The target is an archaeal polymerase nucleotidyl transferase domain-containing protein.

Target sequence: MKERIKRLFFNSTLRRWHFGTLLQELKISRERLNHFLKELQNEQFVHRIKPEGKMPYYIANRETAKFRVEKRLYGLKLLEKLFEHLNSCEGITTAILFGSFARGDWSKSSDIDLFIYGDDSQVQKGIFEAQLGREIQLFTYSDPREMKKQLDPAVIPNIAKGFHITESIEPFEVRVHV

Starting binder sequence: STKDKFKELLKKAKIPDSEELKKFQKEFEKLAKKGKFTPKETRALLRKLRRIAKFKGIILDEEIQAIMDEILAQ

The two are predicted to dock like this:
């Protein structure tokens, strides 16, 4: 139960949650919800804020390292089976997760952005989209010249800095200074 | 409204002008004249906008993502 509550805050870090709204979303007793919210507040995972003359609300303590690390790990863990699938695809040389899931600032509606060098014909995109409840965006290239022609130069570092699913870094290379 | 949230989104995201963005804006204006967006139309518009930003190397921060989530919740 506590992890289900954390997921709501991971999905919407800027959302102001009133107690009644959380109760409707989680469909648990008032006593259980109050207990878990107190625990999360004591752990400094959420803040409870009572504006003068207004209903109190709960919001994610999103700027702490603890919250950001847990959220990034949670997001990557959601994608474990997708990563295993991509490593099993024989046509893929390189797969890199980039975008908000790689950065750890994903939200409820965020897509999953994948760079693929090679052939993506074996990727079971629709199956994983259904399982994850999220769209998967494939950026697939088999030729580095075509990749450089189609991608803005600013995008390439964002992909290279992503979460590397495969061991190969083709078509990216490391130059040794001579 | 959804229309107003899309206008706020476009203003804050500051995506550079392009043929893809011009096509997006024409599609948005066409749907806005209807007065109501279906959930499928809303998702399609957001998908197109996200892809345009990604091809331009523009990072959509948490504030922008929150607006997108609000649009999808309507």
């Amino acid at each position: 139960m506590k992890e289900r509550i954390k997921r709501l805050f991971f999905n919407s870090t800027l959302r102001r949650w009133h107690f009644g709204t959380l109760l409707q979303e989680l469909k648990i007793s008032r006593e259980r919800l109050n207990h878990f919210l107190k625990e999360l507040q004591n752990e400094q995972f959420v803040h409870r804020i009572k504006p003068e003359g207004k209903m109190p609300y709960y919001i994610a303590n999103r700027e702490t390292a603890k919250f950001r690390v847990e959220k990034r790990l949670y997001g990557l863990k959601l994608l474990e089976k997708l990563f295993e699938h991509l490593n099993s695809c024989e046509g893929i040389t390189t797969a890199i997760l980039f975008g908000s899931f790689a950065r750890g600032d994903w939200s409820k509606s965020s897509d999953i952005d994948l760079f693929i060098y090679g052939d993506d014909s074996q990727v079971q995109k629709g199956i994983f989209e259904a399982q994850l409840g999220r769209e998967i965006q494939l950026f697939t290239y088999s030729d580095p010249r075509e990749m450089k022609k189609q991608l803005d130069p600013a995008v390439i570092p964002n992909i290279a800095k992503g979460f590397h699913i495969t061991e190969s870094i083709e078509p990216f290379e490391v130059r040794v200074h001579v | 409204s959804t229309k107003d949230k899309f206008k706020e989104l476009l203003k804050k995201a500051k995506i550079p002008d392009s043929e893809e963005l011009k096509k997006f804006q024409k599609e948005f204006e066409k749907l806005a004249k209807k007065g109501k967006f279906t959930p499928k139309e809303t998702r399609a518009l957001l998908r197109k906008l996200r892809r345009i930003a990604k091809f331009k190397g523009i990072i959509l921060d948490e504030e922008i993502q929150a607006i997108m989530d609000e649009i999808l919740a309507q």

All structures and binding outcomes here are computed predictions rather than measurements.

## Trial 1

Q: Is the binder predicted to bind more weakly or more strongly with R47→Y?

A: Much more strongly. In helix 3, R47 forms a salt bridge with target E135. Tyrosine gives that up but packs against both E135 and Q137, and its backbone hydrogen-bonds to Q137. Binder R51 also gains contacts with target Q137 and L138. The ring seems to seat the helix better against this strand. This variant becomes the reference, the best design so far, on which further replacements are made.

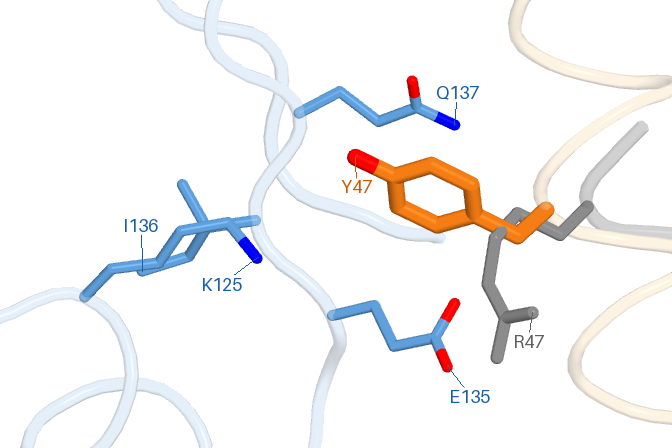
R47→Y near target E135, I136 and Q137, with the old side chain gray, the new one orange and target residues blue. Here and below, any dashes link polar atoms that lie close in one sampled model; the text follows the consensus of the predictions, so the two can differ.

## Trial 2

Q: Do R51→Q and F55→R together help or harm predicted binding?

A: They harm it. Glutamine 51 still rests on target F139 but loses arginine's hydrogen bonds to Q137 and the L138 backbone. Arginine 55 keeps phenylalanine's contacts while bringing charge to the target's hydrophobic F139 and L151. Either helix 3 replacement could be responsible, and neither is kept.

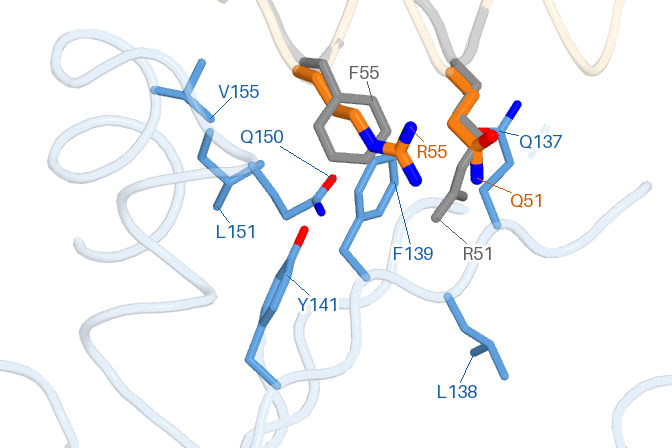
R51→Q and F55→R beside target Q137, L138, F139 and L151.

## Trial 3

Q: Is modelled binding enhanced by Y47→K with Q65→E?

A: No, it is greatly diminished. Lysine 47 loses tyrosine's E135 packing and Q137 hydrogen bond, and sits near the target's like-charged K125. In helix 4, glutamate 65 hydrogen-bonds to target S107 and S110 but lacks glutamine's bonds to the D105 and S107 backbone. Both replacements may contribute.

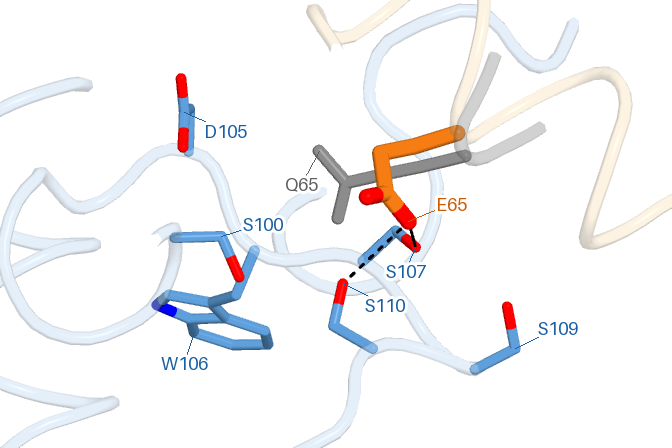
Q65→E among target D105, S107 and S110.

## Trial 4

Q: If we introduce F55→K, should we expect the binder to improve?

A: No, expect a decline. Phenylalanine lies against target F139 and L151, with a backbone hydrogen bond to D152, whereas lysine only grazes this patch. Binder Y47 also loses its hold on target Q137. A flexible, charged side chain is probably a poor match for the hydrophobic surface.

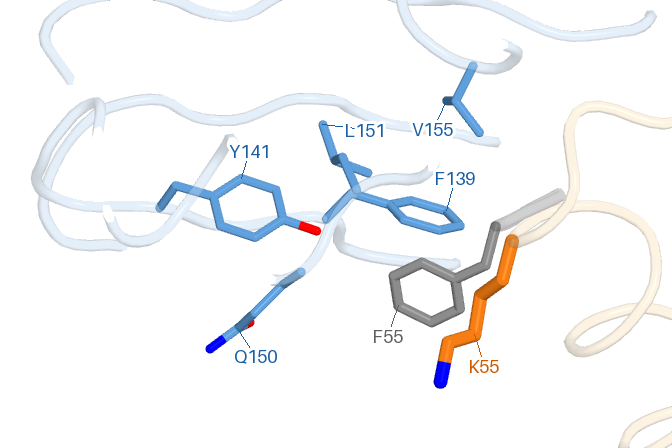
F55→K near target F139, L151 and V155.

## Trial 5

Q: With Y47→K and R51→L, would predicted binding be weaker or stronger than the reference's?

A: Far weaker. Lysine 47 forms a salt bridge with target E135 but leaves Q137. Leucine 51 touches Q137 yet loses arginine's F139 packing and cannot make its hydrogen bonds. The blame cannot be divided, but the salt bridge does not appear to make up for the lost grip on the strand.

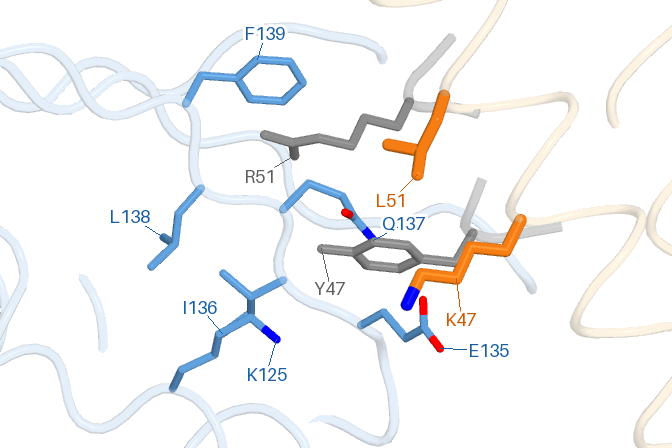
Y47→K and R51→L along target E135, Q137, L138 and F139.

## Trial 6

Q: Is L60→F predicted to help or harm binding?

A: It helps. In the loop between helices 3 and 4, leucine only brushes target R103, and phenylalanine makes no lasting target contact. Nearby, binder E62 shifts its packing from target D105 to L14 and R62. These contacts do not clearly explain the gain, though the ring may steady the binder's loop. L60→F joins the reference.

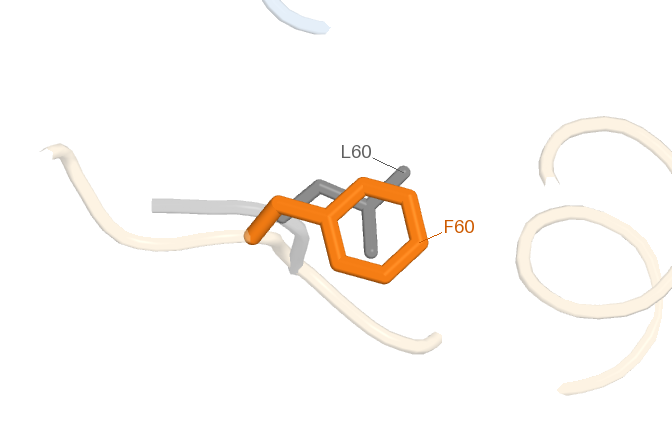
L60→F, with no target residue close enough to be drawn.

## Trial 7

Q: Do K54→I and A66→E enhance computed binding?

A: No, they sharply diminish it. In the reference, helix 3's K54 forms salt bridges with target D111 and D113, while helix 4's A66 has no stable contact. The variant cannot be placed on the target with confidence, so its contacts are unknown. Removing the positive charge is a plausible but unisolated cause.

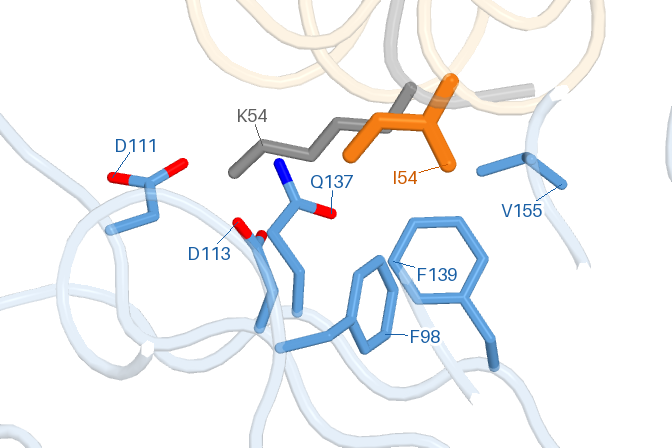
K54→I near target D111, D113 and F139.

## Trial 8

Q: Should we expect an improvement from Q65→M?

A: No, expect no meaningful change. Glutamine hydrogen-bonds to target D105, S107 and S110, while methionine simply packs against D105 and S107. Packing by a neutral side chain of similar length apparently compensates for those bonds. The reference keeps Q65.

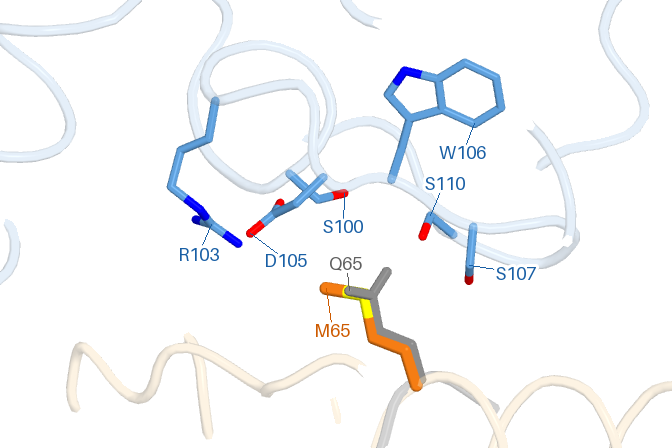
Q65→M beside target D105, S107 and S110.

## Trial 9

Q: Would G57→I with D69→H make modelled binding weaker or stronger?

A: Much weaker, and no reliable binding arrangement emerges. In the reference, the binder's loop residue G57 lightly touches target V155, and helix 4's D69 hydrogen-bonds to target S107 and S109. Isoleucine might strain the loop, or histidine might disrupt those bonds. This trial cannot tell which.

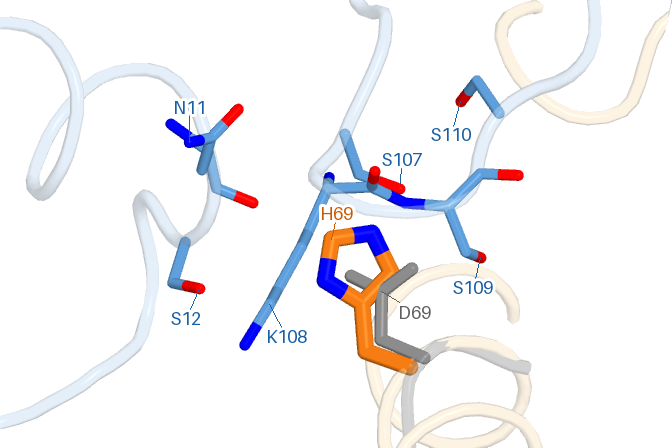
D69→H near target S107, K108 and S109, with the variant laid onto the earlier design's pose.

## Trial 10

Q: Does K54→I by itself help or harm predicted binding?

A: It harms it severely. Isoleucine packs against target F98 and F139 but gives up lysine's salt bridges to D111 and D113. Binder R50 pairs with D111 instead, without rescuing the design. The two aspartates seem to need a positive partner at 54, and this replacement alone could account for the drop in trial 7.

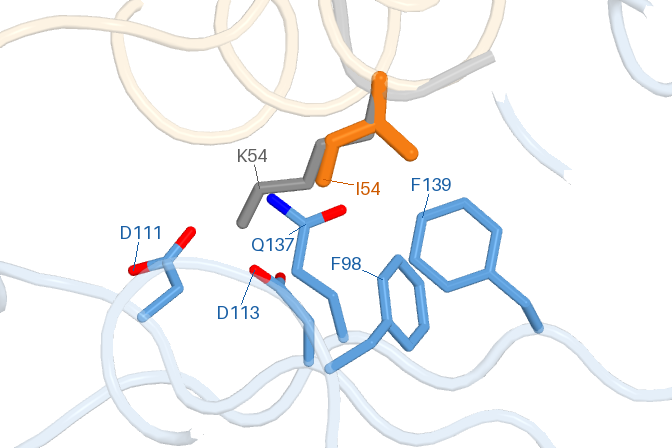
K54→I among target F98, D111, D113 and F139.

## Trial 11

Q: Is predicted binding enhanced by Q65→E alone?

A: No, it is diminished. Glutamine's hydrogen bonds give way to faint contact with target S107 and S110, and binder E62 loses its hydrogen bond to target T13. Since methionine is tolerated here, the likely problem is negative charge near target D105 and the loop's backbone oxygens.

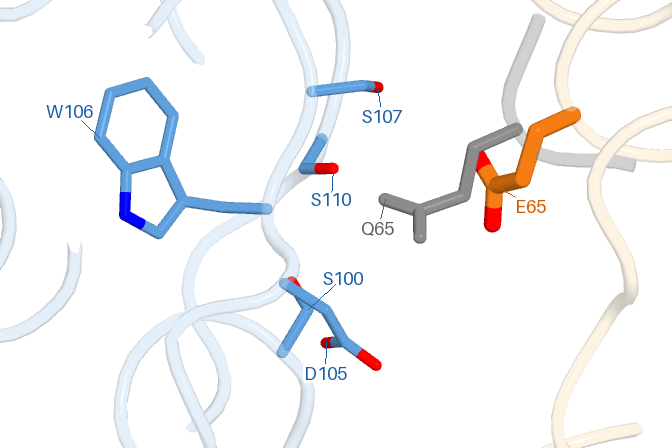
Q65→E near target D105, S107 and S110.

## Trial 12

Q: If we introduce D61→S and A66→E, should we expect better binding?

A: No, expect about the same. Loop position 61 has no persistent target contact as either residue. Glutamate 66 reaches target L14, which alanine does not, but a charged side chain probably gains little from touching leucine. Neither replacement is kept.

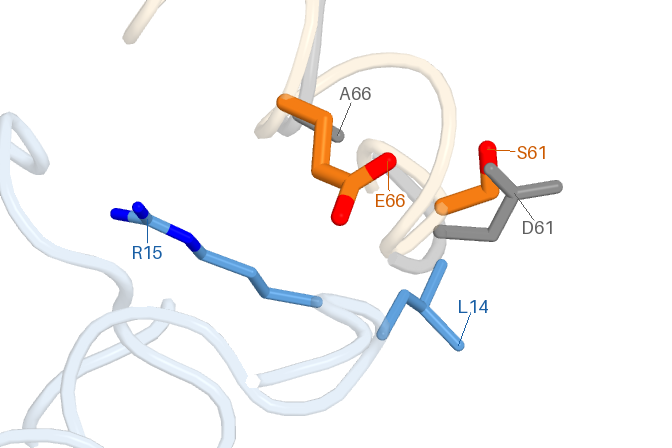
D61→S and A66→E, with target L14 and R15.

## Trial 13

Q: With K40→E and F55→L, is the binder predicted to bind more weakly or more strongly?

A: More strongly. Position 40 in helix 3 makes no steady target contact before or after. Leucine 55 loses the packing on target L151 but keeps F139 and the backbone bond to D152, while binder Y47 gains a hydrogen bond to the target's I136 backbone. Leucine may fit better, or glutamate may act through charge or helix stability, so neither earns sole credit. Both enter the reference.

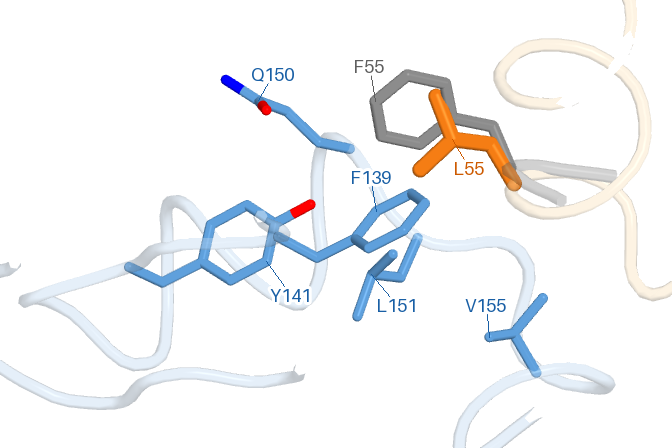
F55→L beside target F139, L151 and V155.

## Trial 14

Q: On this reference, do K54→I and A66→E help or harm modelled binding?

A: They harm it greatly. Isoleucine again trades the salt bridges with target D111 and D113 for packing on F98, and glutamate 66 touches target L14. Binder L55 also loses its backbone bond to target D152. Given trial 10, the missing lysine is the likely cause.

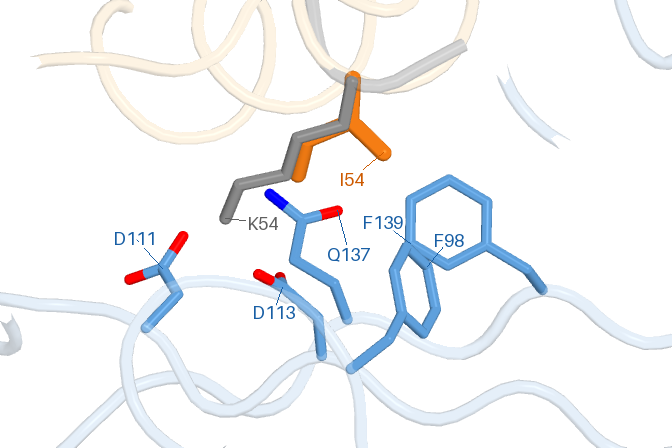
K54→I beside target F98, D111, D113 and F139.

## Trial 15

Q: Does A66→E alone enhance computed binding?

A: No, it is essentially unaltered. Glutamate adds the contact with target L14 that alanine lacks, to no evident benefit. This supports attributing the previous trial's loss to K54→I. The reference keeps A66.

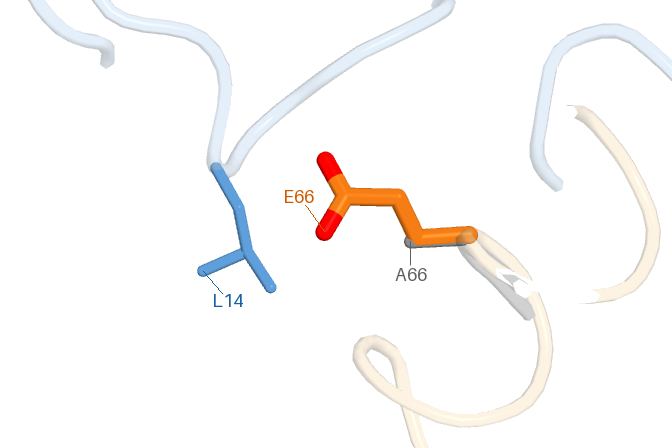
A66→E next to target L14.

## Trial 16

Q: If we combine A66→E with M68→Q, should we expect an improvement?

A: No, expect a steep decline. Glutamate 66 skims target S12 and L14, and helix 4's position 68 only grazes target S109 as either residue. Binder R50 loses its hydrogen bonds to S109 and pairs with target D111 and E135. Because A66→E alone is neutral, M68→Q is implicated, at least in this combination. Its own contacts explain little, but methionine may support the packing of the binder's helices.

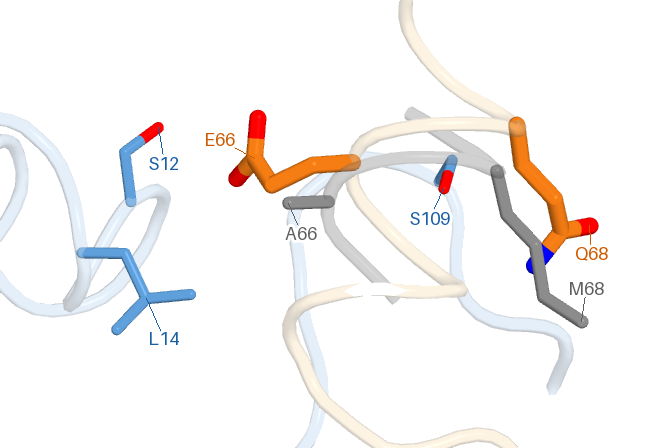
A66→E and M68→Q near target S12, L14 and S109.

## The best design and what the target favors

The best design is the reference from trial 13. It carries K40→E, R47→Y, F55→L and L60→F, and is predicted to bind far better than the starting binder.

Final sequence: STKDKFKELLKKAKIPDSEELKKFQKEFEKLAKKGKFTPEETRALLYKLRRIAKLKGIIFDEEIQAIMDEILAQ

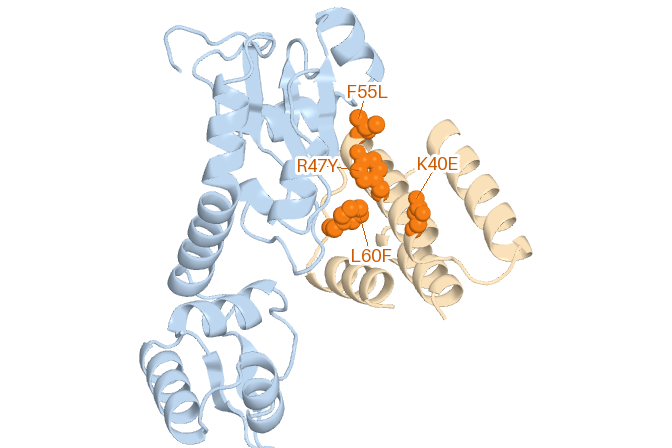
The final complex, with the target pale blue, the binder pale orange and side chains that differ from the start shown as orange spheres.

In helix 3, the predictions favor tyrosine at 47 against target E135 to Q137, and designs that keep R51 bonded to Q137 and L138. Position 54 needs its lysine to meet target D111 and D113, and 55 suits a hydrophobic side chain against F139.

In helix 4, they favor a neutral glutamine or methionine at 65, beside target D105 and S107. Binder R50 and D69 hydrogen-bond to the target loop around S109, and E62 pairs with target R62, although none of the three is tested alone. Phenylalanine at 60 and methionine at 68 appear useful despite little direct contact.

The predictions argue against isoleucine at 54, lysine at 55 and glutamate at 65. Lysine at 47 also fares poorly in both combinations tried, and extra contact with target L14 from position 66 brings no predicted gain.